Nanobody replacements at a helical site on a NIPSNAP domain

A glutamate projecting from a target helix lay against CDR2 of the starting nanobody, beside a hydrophobic patch edged with charged side chains. The target was a NIPSNAP domain-containing protein from Alphaproteobacteria. All structures and changes in binding described here were calculated from modelled interfaces, and none was measured.

Target sequence: MIVDFRTYTLSVGYVPKFLELFENIGLPIQKKILGNFLAMFKHEFGNTNEIIHMWGYESFQDREKRRSECAKNEEFLAYVKEARQYIIKQEVKLLIPTPSSPILRVKS

Starting nanobody: QVQLVESGGGLVQAEGSLRLSCLVSGDSFSNIFIGWYRQAPGKQREFVARILFSGSLDYADSVRGRFTISKDNSKKTLYLQMGSLQPEDTAVYYCRLIKGEDYWGQGTQVTVSS

Modelled complex:
């Protein structure tokens, strides 16, 4: 399993609105296509306008295939038009879980 | 649990009009993604019109200017006003709602005769 670790910096004060949009609209759409939603976090302290979310894939090629399908999906494109207005910055890291990681045993 | 019930379909002559309704049961009518899709015989289901999370309206190019989507929050009802109907608009029309889950109605038949 590889982990797509995504950090979004949002406009000041828009974390609650973005989470509502993601949980109600974005997640149902993306979960069907990307398959393995692992977790989402917001900062309690520090960069309080940041959110972190993670997707698991079987391989880099599996990620590329699923993300390509997602990028063509009409509902996802409509969601992104609304969601990206709140996003100032996106950072992406591709991570490999270590053997002790509980995430290797979590099913979405 | 959310349920979607479409109504208002039927047989209409070309250039005619119909109004479709979709009654939404449950508490899913605010901060939602809701819209109309259609499937003609032998074709894939296609997007028609939607109301976005912000309330903005989005239309397929094939229906822009002829169809109007709207909703009544107090009645929890989505509408599709269809004008200048043509035979190629003949399809089963589906209501779709996305909020936490992805919900579809059973569809209503619209048939446009020449």
């Amino acid at each position: 399993m590889i982990v797509d670790f995504r950090t979004y910096t949002l406009s000041v004060g828009y974390v609650p609105k973005f989470l509502e949009l993601f949980e109600n609209i974005g997640l149902p759409i993306q979960k069907k296509i990307l398959g393995n939603f692992l977790a989402m976090f917001k900062h309690e302290f520090g960069n309080t306008n940041e959110i972190i979310h993670m997707w698991g894939y079987e391989s880099f090629q599996d990620r590329e295939k699923r993300r390509s399908e997602c990028a063509k999906n009409e509902e996802f494109l409509a969601y992104v038009k609304e969601a990206r207005q709140y996003i100032i910055k996106q950072e992406v890291k591709l991570l490999i879980p270590t053997p002790s990681s509980p995430i290797l045993r979590v099913k979405s | 649990q959310v349920q979607l019930v479409e109504s208002g379909g039927g047989l209409v002559q070309a250039e005619g009009s119909l109004r479709l309704s979709c009654l939404v049961s449950g508490d899913s009518f605010s901060n939602i993604f809701i819209g109309w899709y259609r499937q003609a015989p032998g074709k894939q289901r296609e997007f028609v019109a939607r109301i976005l999370f912000s309330g903005s309206l989005d239309y397929a190019d094939s229906v822009r200017g002829r169809f109007t989507i709207s909703k009544d929050n107090s009645k929890k009802t989505l509408y599709l006003q269809m004008g200048s109907l043509q035979p190629e608009d003949t399809a089963v029309y589906y209501c779709r709602l996305i909020k936490g889950e992805d919900y579809w109605g059973q569809g209503t038949q619209v048939t446009v005769s020449s």

Residues are numbered sequentially along each chain, not by an antibody scheme. Each mutant was made from, and compared with, the best design so far, called the baseline.

Mutant 1. R50P replaced the CDR2 arginine that formed a salt bridge with target Glu75 and rested against Ala78. Computed binding went down sharply, and the model could not place the nanobody reliably. Proline carries no charge and constrains the backbone, so it may have both removed the ion pair and distorted the strand.

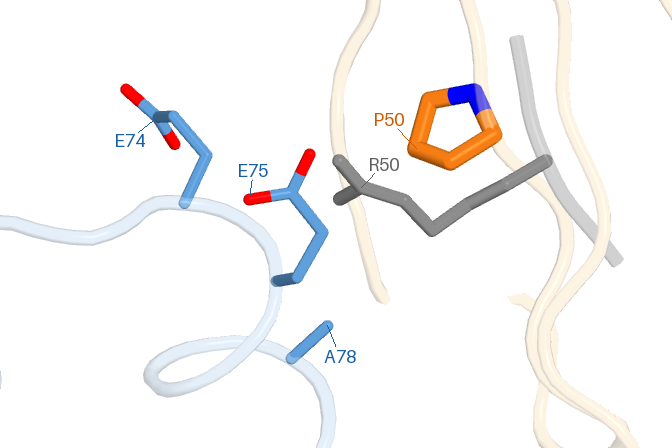
R50P near target Glu74, Glu75 and Ala78, with the old side chain in gray, the new one in orange and target residues in blue. Only one of the repeated predictions is pictured each time, with dashes for its possible hydrogen bonds; a bond that most other predictions lack is treated as absent in the text.

Mutant 2. F33I/F53N exchanged CDR1 Phe33, which lay on target Ile25 and Ala78, and CDR2 Phe53, which covered target Lys17, Glu20, Leu21 and Ile25. Predicted affinity decreased greatly, with no dependable binding mode. Smaller side chains probably left the hydrophobic patch poorly covered, although the two effects could not be separated.

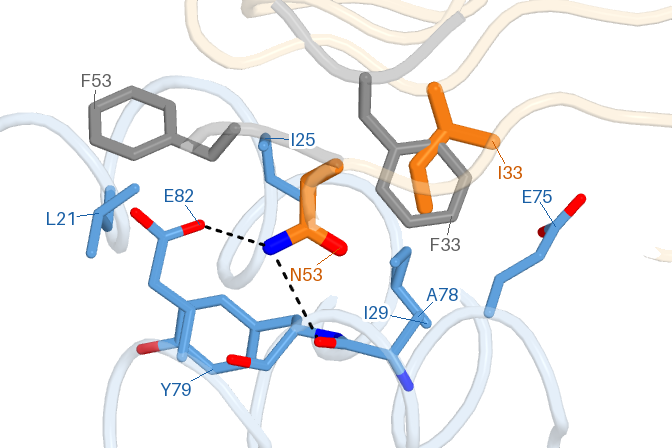
F33I/F53N near target Leu21, Ile25, Ala78, Tyr79 and Glu82.

Mutant 3. L52T changed a CDR2 leucine that leaned on target Glu82. It was predicted to be beneficial and became the baseline. Thr52 kept that contact and added a hydrogen bond to Glu82, plausibly because a hydroxyl suits a carboxylate better than a hydrocarbon does. Elsewhere, nanobody Asn31 gained a backbone hydrogen bond to target Asn24, Phe33 reached Glu82, and Arg50 traded Glu75 for Glu74, so the gain may not have been purely local.

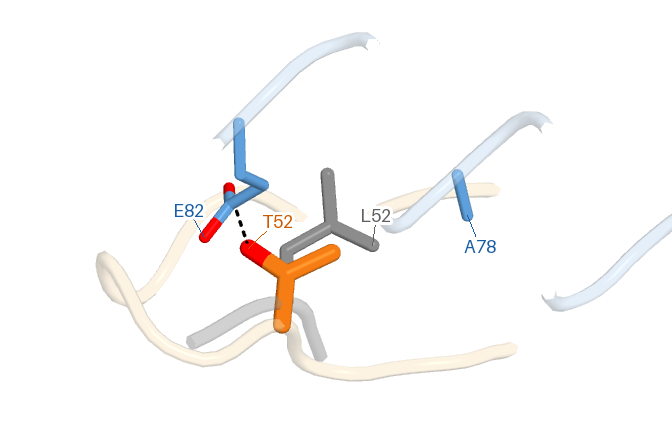
L52T beside target Ala78 and Glu82.

Mutant 4. R50K substituted lysine for the arginine now paired with target Glu74 and touching Ala78. The replacement was expected to reduce affinity severely, and the complex became too uncertain to interpret. Positive charge alone was apparently insufficient. Since proline also fared poorly, the reach and broad guanidinium group of arginine may have mattered.

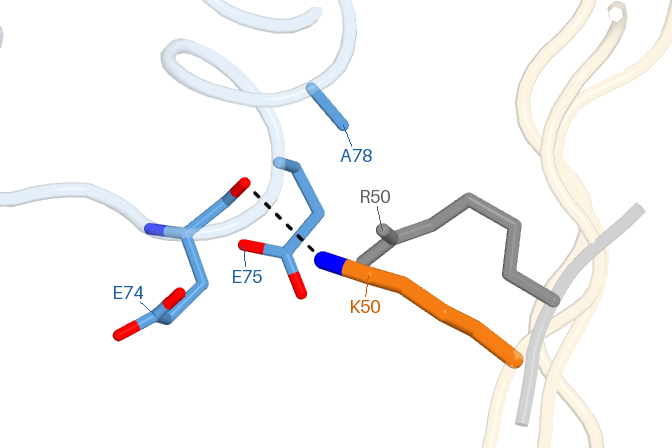
R50K near target Glu74, Glu75 and Ala78.

Mutant 5. N31G removed a CDR1 side chain that touched and hydrogen-bonded to target Glu20. Computed binding stayed about level, and the baseline was kept. Gly31 lost the Glu20 contacts but retained the backbone hydrogen bond to target Asn24, suggesting that the side chain had added little.

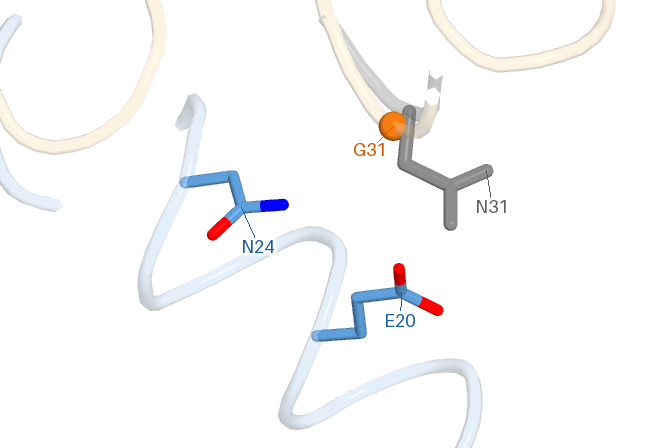
N31G beside target Glu20 and Asn24.

Mutant 6. F53Y/G100D added a hydroxyl to the ring lying over target Lys17, Glu20, Leu21 and Ile25, and an acid to the CDR3 glycine whose backbone bonded to that of target Asn24. The pair was predicted to be strongly deleterious, and no trustworthy complex emerged. Aspartate might have crowded the close backbone approach, or the hydroxyl might have disturbed the ring's fit. This mutant alone could not distinguish them.

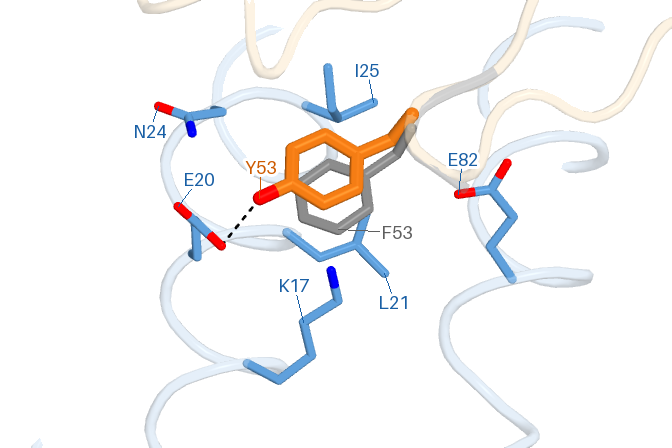
The F53Y replacement of mutant 6, near target Lys17, Glu20, Leu21 and Ile25.

Mutant 7. F33V/S54H altered Phe33, then in contact with target Ile25, Ala78, Tyr79 and Glu82, and CDR2 Ser54, which hydrogen-bonded to Glu82 through both backbone and side chain. Predicted affinity decreased steeply, and the nanobody's placement was uncertain. Valine may have underfilled the space between the helices, and histidine may have been too bulky for serine's role. Neither was tested alone.

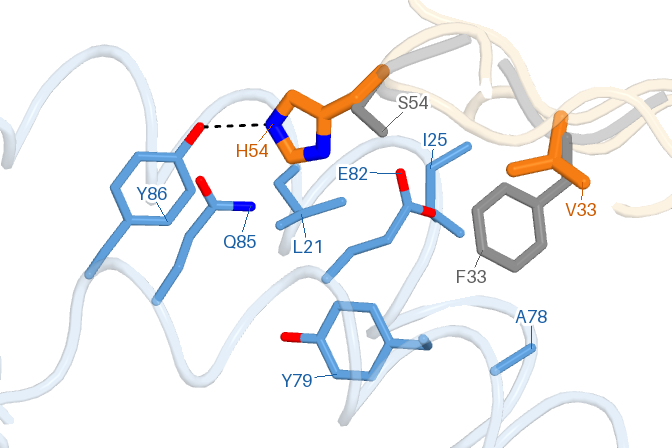
F33V/S54H near target Ile25, Ala78, Tyr79, Glu82, Gln85 and Tyr86.

Mutant 8. R96H/I98F changed CDR3 at Arg96, which formed a salt bridge with target Glu75 while lying near the like-charged Lys32, and at Ile98, which nestled against target Ile25, Pro28 and Ile29. Computed binding went far down, leaving no credible arrangement to inspect. A short, mostly uncharged histidine would be a poor partner for Glu75, and phenylalanine could have overfilled the isoleucine's place. Either or both may have been responsible.

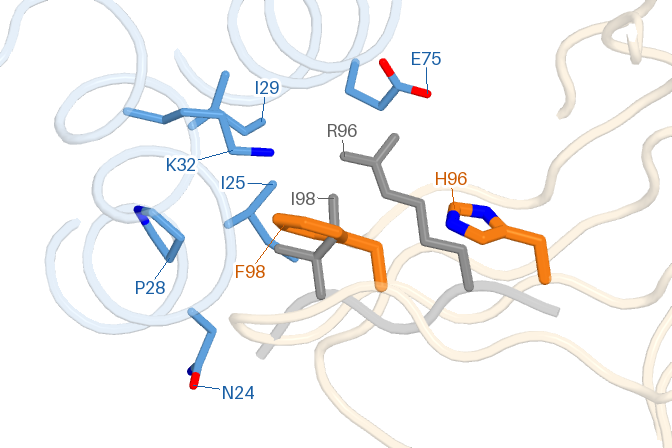
R96H/I98F near target Ile25, Pro28, Ile29, Lys32 and Glu75.

Mutant 9. F53Y was now made alone, on the ring covering target Lys17, Glu20, Leu21 and Ile25. It was expected to reduce affinity and was not kept. Tyr53 hydrogen-bonded to Glu20 and, through its backbone, to Glu82, but lost Lys17. Nanobody Asn31 also lost its bond to Asn24, and Arg50 returned from Glu74 to Glu75. The hydroxyl seemed to cost more in fit than it supplied. The milder loss suggested that G100D had added to the damage in mutant 6.

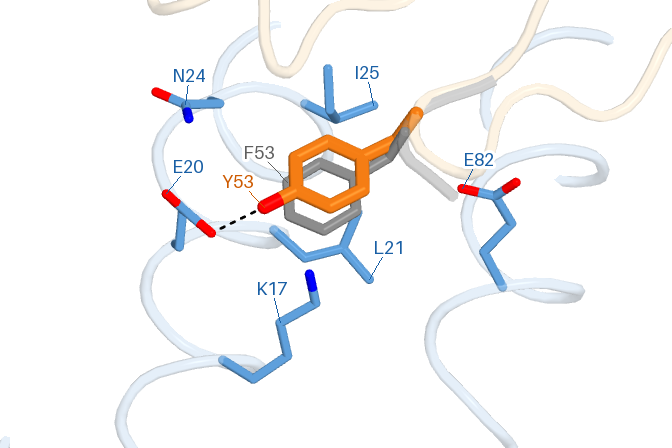
F53Y alone, near target Lys17, Glu20, Leu21, Ile25 and Glu82.

Mutant 10. N31G/F33W removed the side chain touching target Glu20 and enlarged the ring on target Ile25, Ala78, Tyr79 and Glu82. Predicted affinity increased, and both replacements entered the baseline. Trp33 extended the packing to Ile29 and hydrogen-bonded to Glu82, while Gly31 kept the backbone bond to Asn24. The gain came despite nanobody Tyr37 losing its hydrogen bond to Glu75, and Arg50 and Arg96 losing some packing. Because N31G alone had been neutral, the indole was the likely source, offering both a wider nonpolar face and an NH donor.

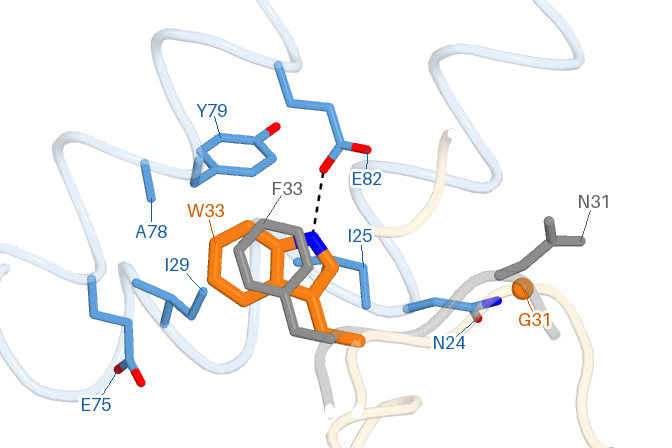
N31G/F33W near target Asn24, Ile25, Ile29, Ala78, Tyr79 and Glu82.

Mutant 11. I32A trimmed a CDR1 residue that only grazed target Ile25. It was predicted to be neutral and was not carried forward. Ala32 remained just as marginal, and framework Tyr37 regained its hydrogen bond to target Glu75. This side chain appeared to contribute little to the interface.

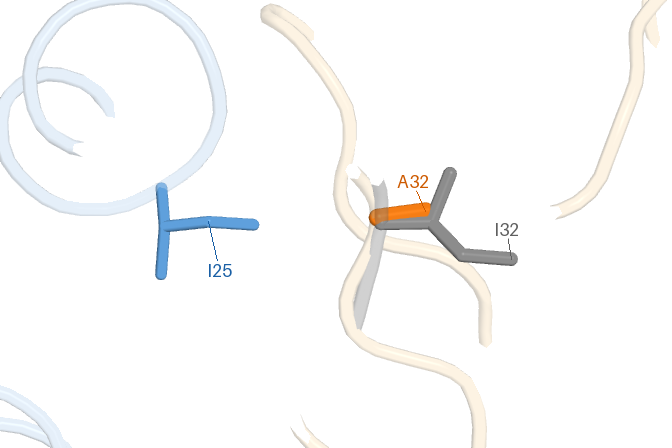
I32A beside target Ile25.

Mutant 12. W33Y replaced the indole that spanned target Ile25, Ile29, Ala78 and Tyr79 and bonded to Glu82. Computed binding went down by a wide margin. Tyr33 hydrogen-bonded to Glu82 and to the backbone of Ala78 and Tyr79, and nanobody Tyr37 and Arg50 gained contacts with Glu75, but Ile29 was no longer reached. The extra polar contacts probably could not repay the lost hydrophobic coverage and the burial of a hydroxyl.

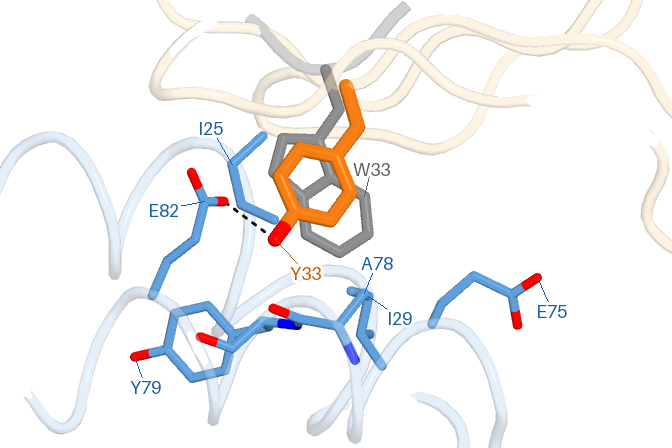
W33Y near target Ile25, Ile29, Ala78, Tyr79 and Glu82.

Mutant 13. F53H put a smaller, polar ring in place of the one lying across target Lys17, Glu20, Leu21 and Ile25. A large decrease in affinity was predicted. His53 hydrogen-bonded to Glu20 and kept the backbone bond to Glu82, but its packing shrank to Leu21. As with tyrosine, a bond to Glu20 seemed a poor exchange for the nonpolar fit of phenylalanine.

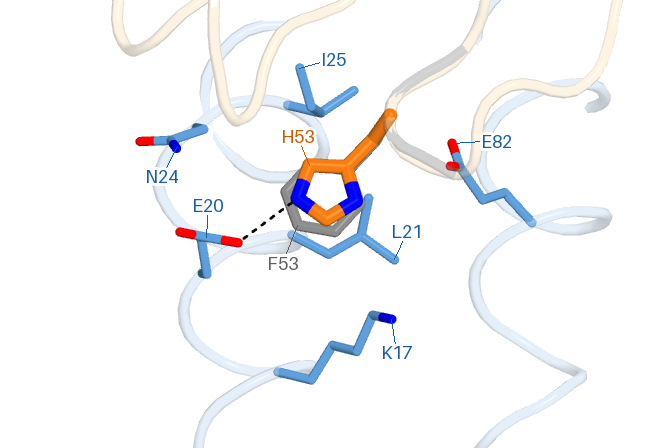
F53H near target Lys17, Glu20, Leu21, Ile25 and Glu82.

Mutant 14. G31S restored a side chain to the CDR1 position that met target Asn24 through its backbone alone. Predicted affinity was essentially unchanged, so glycine stayed. Ser31 kept that bond and also touched and hydrogen-bonded to target Glu20. Asparagine, glycine and serine thus behaved alike, perhaps because water could satisfy Glu20 equally well.

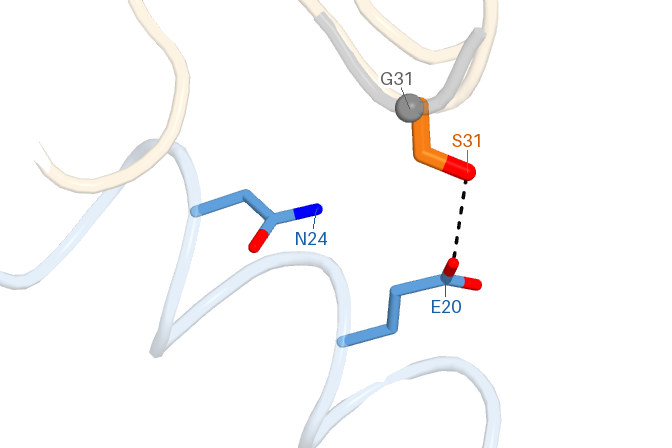
G31S beside target Glu20 and Asn24.

Mutant 15. R96K exchanged the CDR3 arginine that paired with target Glu75 close to target Lys32. The replacement was expected to enhance affinity and joined the baseline. Lys96 kept both the salt bridge and the like-charged neighbor. Nanobody Tyr37 recovered its hydrogen bond to Glu75, but it had also done so in neutral and deleterious mutants, so the contacts did not explain the gain.

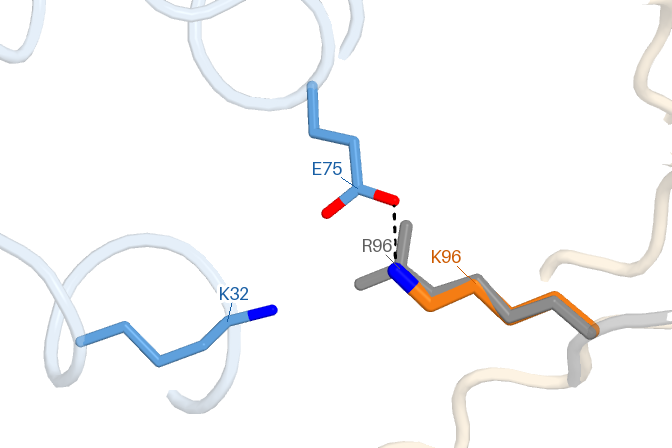
R96K near target Lys32 and Glu75.

Mutant 16. T52L returned leucine to the position where threonine touched and hydrogen-bonded to target Glu82. Computed binding hardly moved, and Thr52 was retained. Leu52 still leaned on Glu82 without the hydrogen bond, while nanobody Tyr37 gained one to target Glu74. The advantage seen in mutant 3 therefore seemed to depend on context, possibly fading once Trp33 also donated a bond to Glu82.

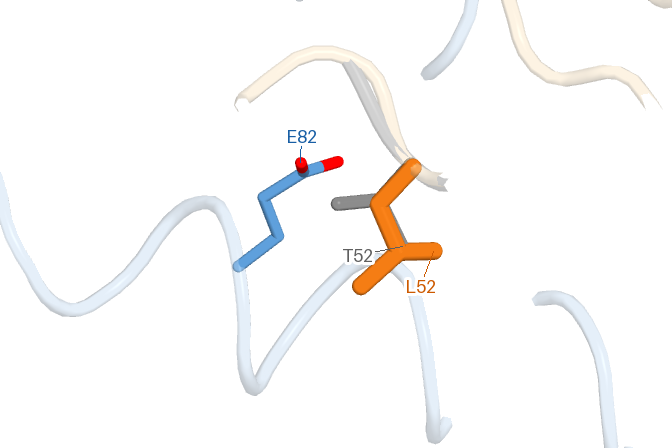
T52L beside target Glu82.

The best design overall was mutant 15, carrying N31G/F33W/L52T/R96K. Its predicted affinity was far above that of the starting nanobody, and its interface was modelled with confidence.

Final nanobody: QVQLVESGGGLVQAEGSLRLSCLVSGDSFSGIWIGWYRQAPGKQREFVARITFSGSLDYADSVRGRFTISKDNSKKTLYLQMGSLQPEDTAVYYCKLIKGEDYWGQGTQVTVSS

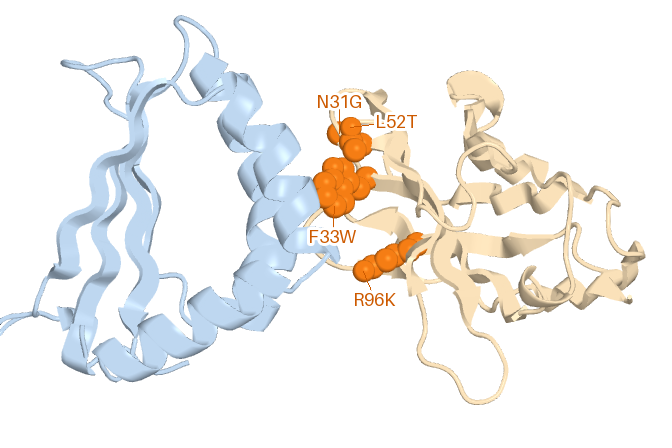
The whole final complex, with the target in pale blue, the nanobody in pale orange and side chains that differ from the start as orange spheres.

For this target, the predictions favored broad hydrophobic coverage around Ile25. Tryptophan was best at nanobody position 33, spanning target Ile25, Ile29, Ala78 and Tyr79 while bonding to Glu82. Phenylalanine was best at 53, over target Leu21 and its neighbors. Ile98 covered target Pro28 and Ile29, although it was never varied alone.

Around that core, the favored design met the target's acids with donors and positive charges. Nanobody Ser54 and Thr52 bonded to Glu82, though leucine served equally well at 52 in the final background. Arginine was preferred at 50, facing Glu74, and lysine at 96, facing Glu75. Nanobody Gly100 held the backbone of target Asn24, and Asp102, which was never varied, paired with target Lys32. Positions 31 and 32 tolerated small side chains.

The predictions argued against tyrosine at 33, tyrosine or histidine at 53, and lysine or proline at 50. With less certainty, because they were tested only in pairs, they also disfavored smaller aliphatic residues at 33, asparagine at 53, histidine at 54 or 96, phenylalanine at 98 and aspartate at 100. Above all, they disfavored giving up hydrophobic packing to gain a hydrogen bond.